Student: What surface does this nanobody cover on its target, a DUF2116 family Zn-ribbon domain-containing protein from Bacteroidota?

Target sequence: MSNERKCLECGDTLRGRADQKFCGVHCRSSYNNKRLSATNNTIRRINRILRKNQLILSHLNPKGKTTVSKTELNFQGFHFGYQTHVQTTRQGRVYHFIYDQGYSLVDADKVMLVHKQE

Starting nanobody: QVQLQESGGGLVQAGGSLRLSCAASGSDFIIISNDWDRQAPGKQRELVATIFDDGRTDYADSVKGRFTISRDNAKNTVYLQMNSLKPEDTAVYYCNALVRGRGRRFRDYWGQGTQVTVSS

Computed backbone of the complex, before any changes:
Amino acid sequence: MSNERKCLECGDTLRGRADQKFCGVHCRSSYNNKRLSATNNTIRRINRILRKNQLILSHLNPKGKTTVSKTELNFQGFHFGYQTHVQTTRQGRVYHFIYDQGYSLVDADKVMLVHKQE
Amino acid sequence: QVQLQESGGGLVQAGGSLRLSCAASGSDFIIISNDWDRQAPGKQRELVATIFDDGRTDYADSVKGRFTISRDNAKNTVYLQMNSLKPEDTAVYYCNALVRGRGRRFRDYWGQGTQVTVSS
């Protein structure tokens, strides 16, 4: 029976229409701004990881194609699993890209690095 | 090895200003980028500002127009100028340096943090 509806921002009991979610415009604006800000912080922290990954690959591969060890990438602090996209060649080899820098796991410790212009 | 030394934190009234400094010391390194993060108790860590080796900067929405990150390459020091401070800016501020050192390896270094407290 006690079906108290509360403002999503401040927690005060709502006294109004059944579809009301905020006690006023101020609380609605504050709530929406906080959610957007939290999302943007997450995006920026992920982009920091992606940028570090891109820099690591770029510096390890100045000539555009090389092979390194997975151990070396781990030692550099490379974050496997943070990538922008994946491409598969006609031969079935999978490249994981961080923007213009890609890598492919050739075997358990051998990683081929490629630079894709554009 | 690179060491980061933060300074400039403290207590300030709302509307005031502070300038944080983060000096990097050590040998055989090139700084690629610097960040300032902040974290208040019970809150998520927030990436506040970044400066890259080419001078580009990026800021969190919550501080745009109020904070300015800058770098003095001669001193290997990054600064965070904080103007129009608000109580919600209260946090421990951490500096970061992404460096390329001996052997062309990348390393992140973090400072110990400096407390900024903004009173209303």

Tutor: A helical face. The target's R44, R45, R48, R51 and K52 form a positively charged stretch, followed by L55, I56 and H59, with F75 and Q76 nearby. Numbering is sequential along each chain, with no antibody scheme. All structures and binding outcomes here are computed, with no experiments behind them.

Student: The binder's Y59 grazes target R44, and its D108 forms a salt bridge with target K52. Is Y59W+D108L a stronger or weaker binder than the starting design?

Tutor: Far weaker, by prediction, with no reliable binding pose. Leucine cannot pair with lysine's charge, and tryptophan adds bulk, so either could be responsible.

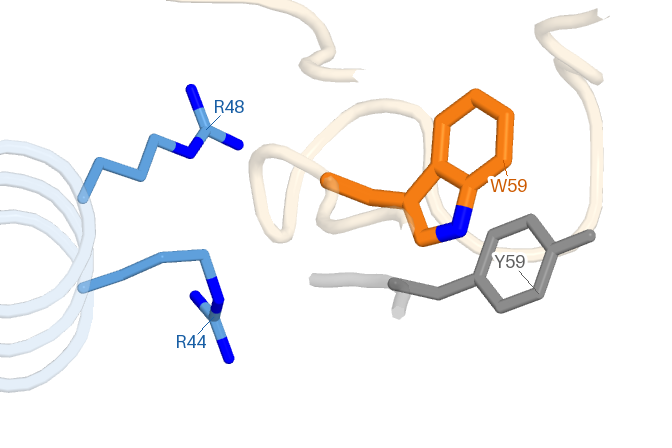
Y59W near target R44 and R48, with the old side chain gray, the new one orange and target residues blue. The close-ups each come from a single predicted structure, whose polar contacts are dashed; a bond that most other predictions lack is treated as absent in the text.

Student: The binder's R100 hydrogen-bonds to and lies against target H59, while its R107 rests on target F75. Is R100T+R107M worth synthesizing for tighter binding?

Tutor: No, it is predicted to bind worse. Neither replacement keeps a steady contact, which suggests that at least one arginine's reach matters.

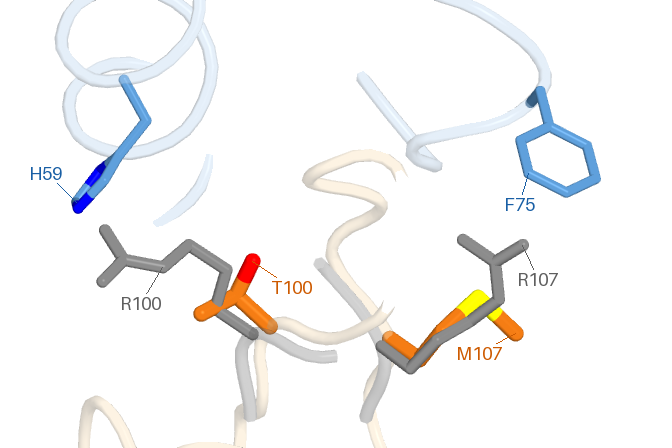
R100T and R107M with target H59 and F75.

Student: The binder's L98 leans on target K52, and its R105 on target F75 and Q76. With L98I+R105K, does it hold on any differently?

Tutor: Yes, its predicted hold weakens. K105 keeps both contacts, but I98 loses K52, perhaps because isoleucine branches closer to the backbone. At target R44, binder D61 gains a salt bridge while binder L47 loses a backbone hydrogen bond.

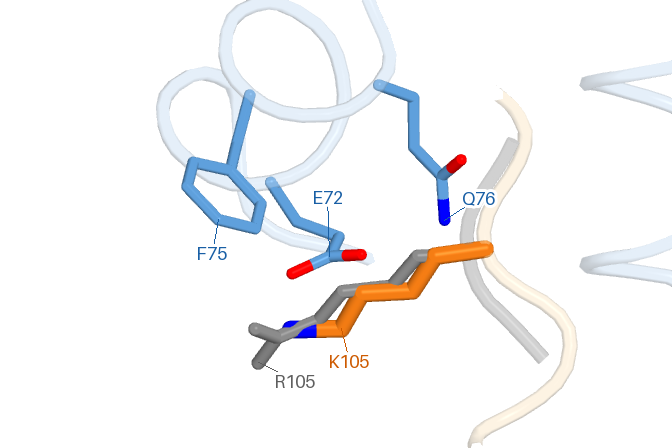
R105K with target E72, F75 and Q76.

Student: True or false: with Y59D+R100T, changing the binder residues by target R44 and H59 respectively, it no longer binds as well as the starting design.

Tutor: True, it is expected to bind less well. Binder D59 gains a backbone hydrogen bond to R44, but binder L47 loses its own. T100 again misses H59, a plausible cost that this pair cannot isolate.

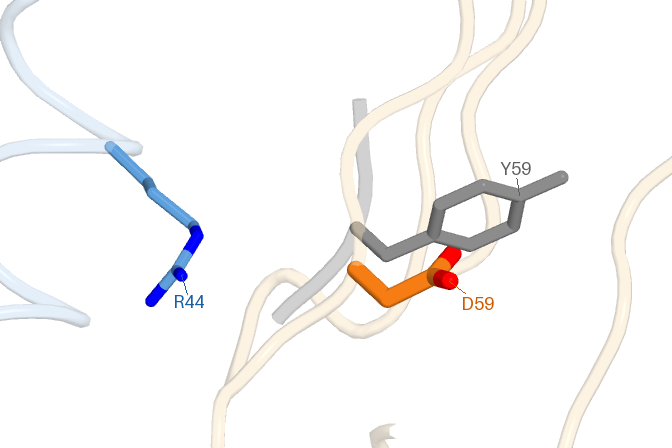
Y59D beside target R44.

Student: The binder's F52 sits against target R51. Is F52Y+R100K, which also replaces the arginine on target H59, stronger or weaker?

Tutor: Neither, the prediction is about level, so the starting design stays. Y52 still lies on R51, and K100 touches H59 without the hydrogen bond. That bond seems dispensable here.

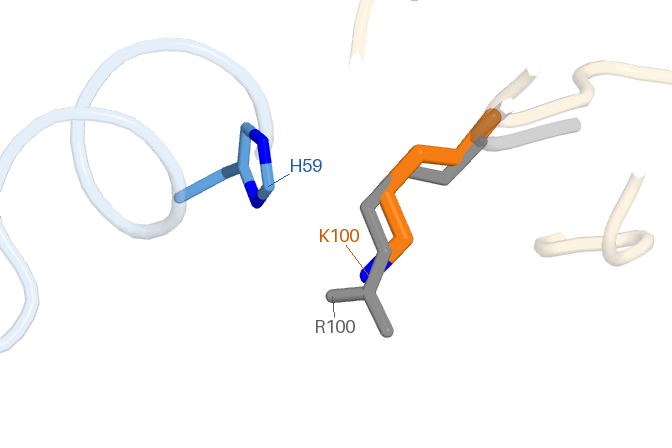
R100K beside target H59.

Student: Is F52Y+R105Y worth making? It changes the ring on target R51 and the arginine on target F75 and Q76.

Tutor: Yes, likely so: predicted binding improves, and it becomes the current lead. Y52 keeps R51, Y105 rests on F75, and binder R104 gains a hydrogen bond to target H59. Since F52Y also appears in the neutral variant, I suspect the pairing of aromatic rings at 105 helps.

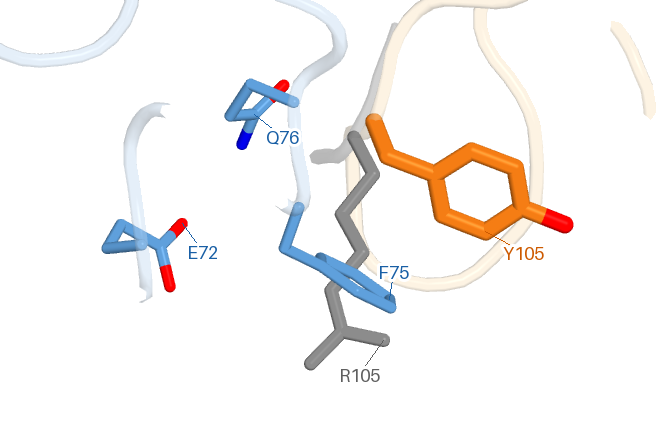
R105Y with target E72, F75 and Q76.

Student: Binder T50 only brushes target R44. Binder F106 nestles against target L55, I56 and H59, with a backbone hydrogen bond to Q76. Does T50I+F106D change the hold?

Tutor: Yes, the predicted hold is far poorer, with no dependable pose. Putting a charge against a greasy patch is the likelier cause, though T50I may contribute.

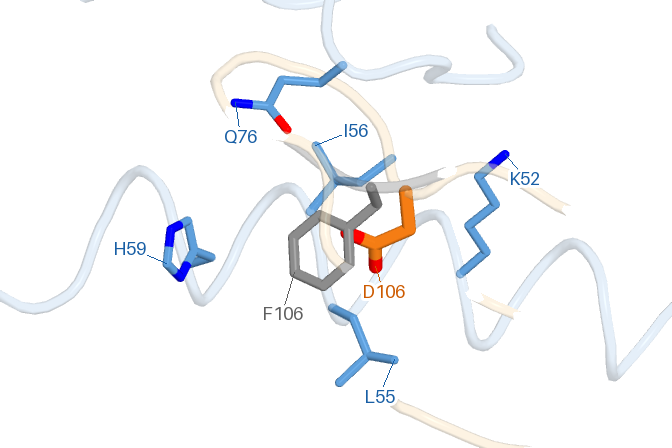
F106D laid onto the earlier design's pose, with target K52, L55, I56, H59 and Q76.

Student: Binder S33 hardly touches target R51, and binder R100 now only grazes target H59. True or false: S33I+R100S binds less well than the current lead.

Tutor: False, it is predicted to bind just as well, and the lead stays. I33 meets target R48 and R51, while S100 has no lasting contact. Binder D53 gains a salt bridge to R51, but binder D37 loses one to R48 and binder L47 slips off that residue. Gains and losses may cancel.

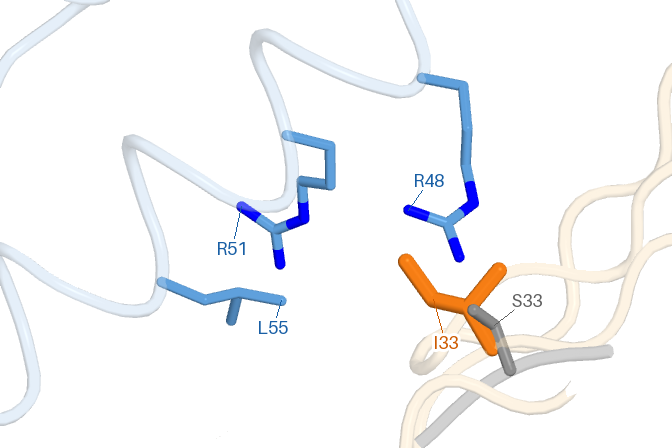
S33I with target R48, R51 and L55.

Student: Binder D58 forms a salt bridge with target R44. Is S33L+D58R, which also enlarges the serine near target R51, stronger or weaker?

Tutor: Much weaker in the model, and the pose shifts. L33 reaches target R51 and L55, but R58 finds no stable partner, and binder R45, E46 and L47 lose their contacts with target N41. Repulsion between R58 and R44 is a plausible trigger.

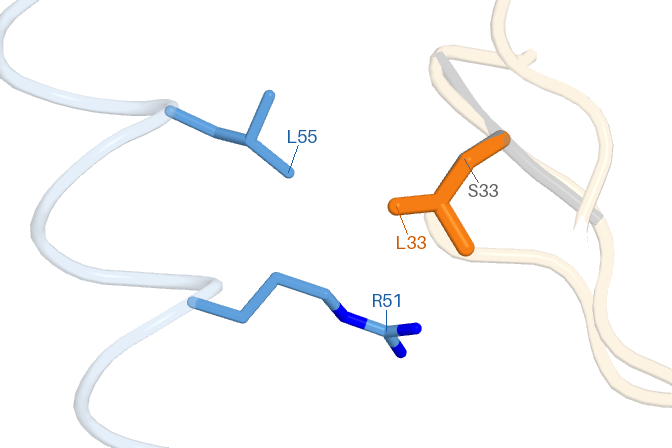
S33L with target R51 and L55, the old binder laid onto the new pose.

Student: Binder R107 now hydrogen-bonds to the backbone of target F75. Is R107Y worth synthesizing?

Tutor: No, predicted binding worsens. Y107 makes no steady contact, and binder R104 loses its hydrogen bond to target H59. Arginine's long, flexible side chain probably reaches that backbone in a way a rigid ring cannot.

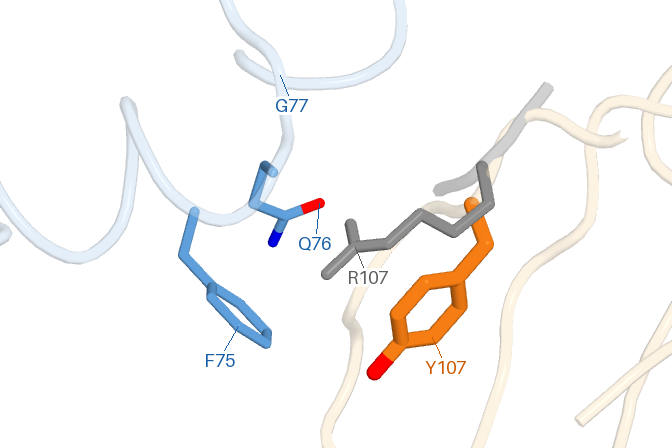
R107Y with target F75, Q76 and G77.

Student: Does D58N+R100E alter the hold? It replaces the salt-bridge partner of target R44 and the arginine skimming target H59.

Tutor: Yes, it is expected to loosen. N58 and E100 only skim those residues, and binder R104's hydrogen bond to H59 disappears. Asparagine has aspartate's shape without its charge, so the missing salt bridge is a reasonable suspect, alongside E100.

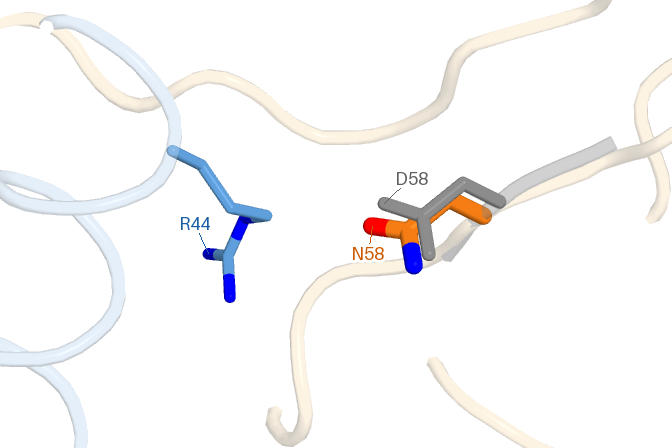
D58N beside target R44.

Student: Binder R104 lies on and hydrogen-bonds to target H59, while binder R107 bonds to target F75's backbone. True or false: R104H+R107L binds less well.

Tutor: True, according to the prediction. H104 still touches H59 and gains a backbone hydrogen bond to target Q76, but binder F106 loses its own. L107 loses contact, as methionine and tyrosine do there, which again points toward arginine.

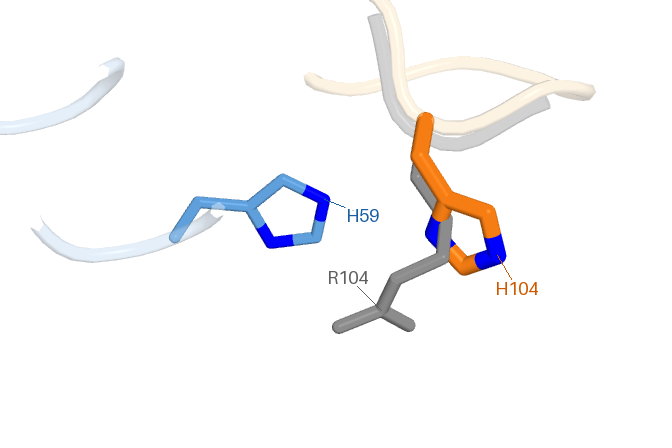
R104H beside target H59.

Student: Is R100L alone stronger or weaker, given how lightly the arginine touches target H59?

Tutor: Stronger by prediction, making it the current lead. L100 settles against H59, and binder G103 gains a backbone hydrogen bond to that histidine as binder R104 gives up its side-chain contacts there. Leucine seems to fit the ring and let the loop sit differently.

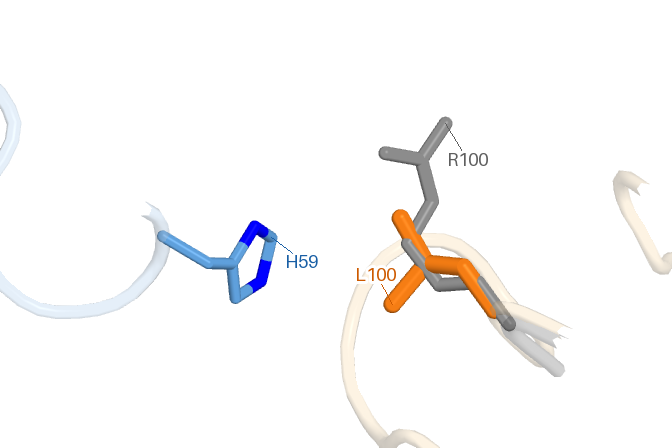
R100L beside target H59.

Student: Binder Y52 lies on target R51, and binder D58 pairs with target R44. Is Y52D+D58E worth making?

Tutor: No, it is predicted to bind far worse, with no convincing pose. Both new residues are acidic, so complementary charge is evidently not enough. Losing the ring or lengthening the acid could each spoil the fit.

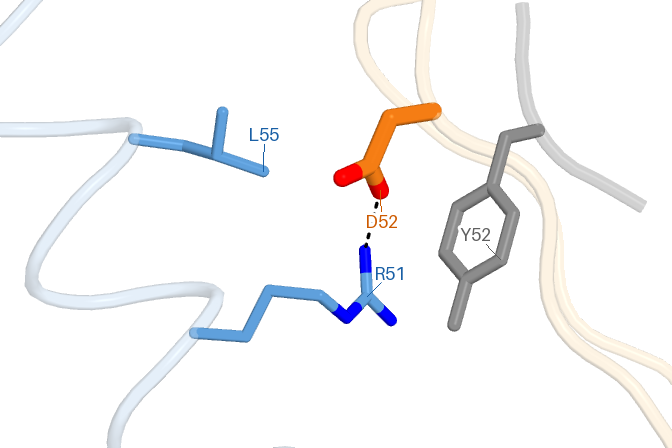
Y52D with target R51 and L55.

Student: Binder L100 rests on target H59. Does L100I hold on any differently?

Tutor: Yes, the modelled hold weakens. I100 still touches H59 and binder R104 returns to it, but binder G103 loses its backbone hydrogen bond. These side chains are equally large and similarly greasy, so the branching position probably matters.

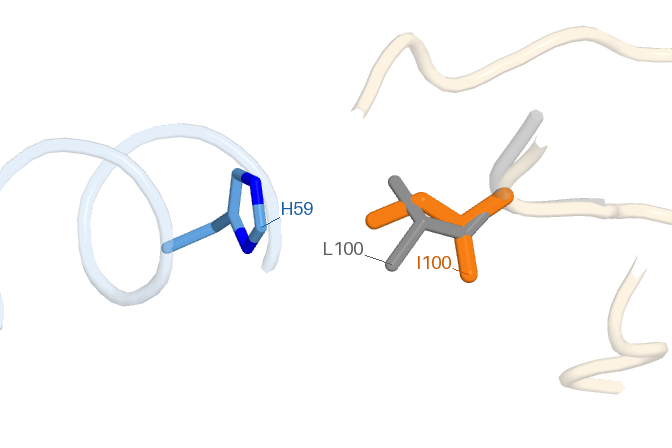
L100I beside target H59.

Student: Binder Y105 sits on target F75. True or false: reverting it with Y105R gives weaker binding than the current lead.

Tutor: True, predicted binding drops. R105 touches target F75 and Q76 and even forms a salt bridge with target E72, yet binder G103 loses its bond to target H59. This single mutation supports tyrosine, perhaps because it seats the loop better.

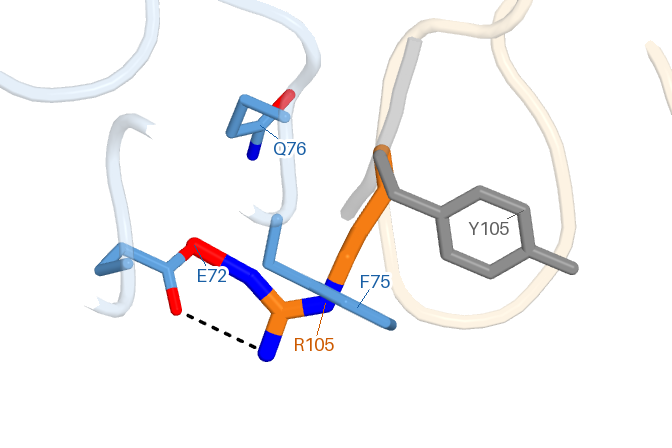
Y105R with target E72, F75 and Q76.

Student: Binder I32 just brushes target L55, and binder L98 leans on target K52. Is I32V+L98W stronger or weaker?

Tutor: Stronger in the prediction, so it becomes the current lead. V32 stays marginal, while W98 spans target K52, L55 and I56, although binder W110 leaves target R48. The broad ring covering more nonpolar surface is the likely explanation, but the mutations come together.

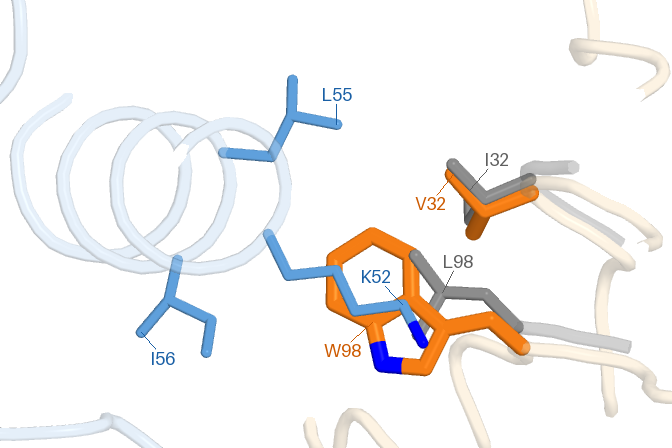
I32V and L98W with target K52, L55 and I56.

Student: Is Y52D+W98E worth synthesizing? It replaces the rings on target R51 and on target K52, L55 and I56.

Tutor: No, expect far worse binding, with no trustworthy pose. Acids might attract R51 and K52, but probably cannot replace the rings' broad contact. Both variants containing Y52D fare this way, though neither isolates it.

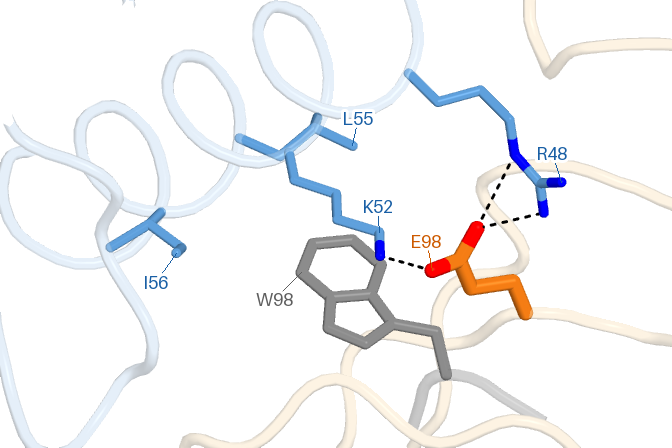
W98E with target R48, K52, L55 and I56.

Student: Does W98L+Y105R change the hold? It restores the original residues in place of the rings on the target's K52, L55 and I56 patch and on its F75.

Tutor: Yes, the predicted hold falls sharply. L98 reaches only K52, and R105 again contacts target E72, F75 and Q76. Binder R104 and W110 regain contacts, evidently without compensating. The drop exceeds that for Y105R alone in the previous lead, suggesting that W98 contributes too.

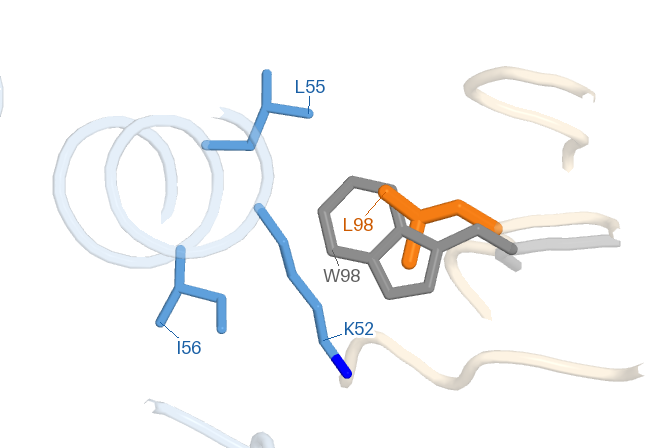
W98L with target K52, L55 and I56.

Student: Which design comes out best overall?

Tutor: The one carrying I32V+F52Y+L98W+R100L+R105Y. It has a confidently modelled interface and is predicted to bind far better than the starting design.

Final nanobody: QVQLQESGGGLVQAGGSLRLSCAASGSDFIIVSNDWDRQAPGKQRELVATIYDDGRTDYADSVKGRFTISRDNAKNTVYLQMNSLKPEDTAVYYCNAWVLGRGRYFRDYWGQGTQVTVSS

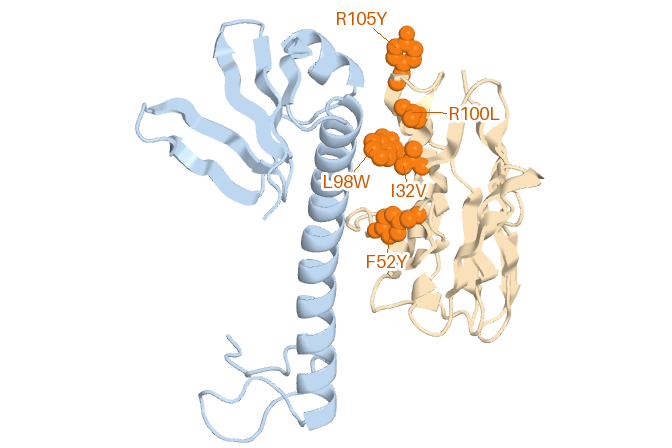
The final complex, target pale blue and binder pale orange, with side chains that differ from the start as orange spheres.

Student: So what does this target want from a binder?

Tutor: The predictions favor acids along its basic stretch: binder D58 for target R44, D35 and D37 for R48, and D108 for K52. The binder's framework also takes part, with L47 against target R44 and R48 and backbone hydrogen bonds to target N41. Target R51 appears to suit an aromatic ring at binder position 52.

Further along, they favor well-fitting aromatic and nonpolar side chains in CDR3: W98 and F106 over target L55 and I56, L100 on target H59, and Y105 on target F75. Binder 107 does best as arginine, reaching F75's backbone.

They disfavor isoleucine at 100 and a return to arginine at 105. Variants that put acids in place of the rings at 52, 98 or 106, or remove the aspartates at 58 or 108, also fare poorly, though always alongside a second mutation. An added salt bridge is no guarantee of better predicted binding when the loop's fit suffers.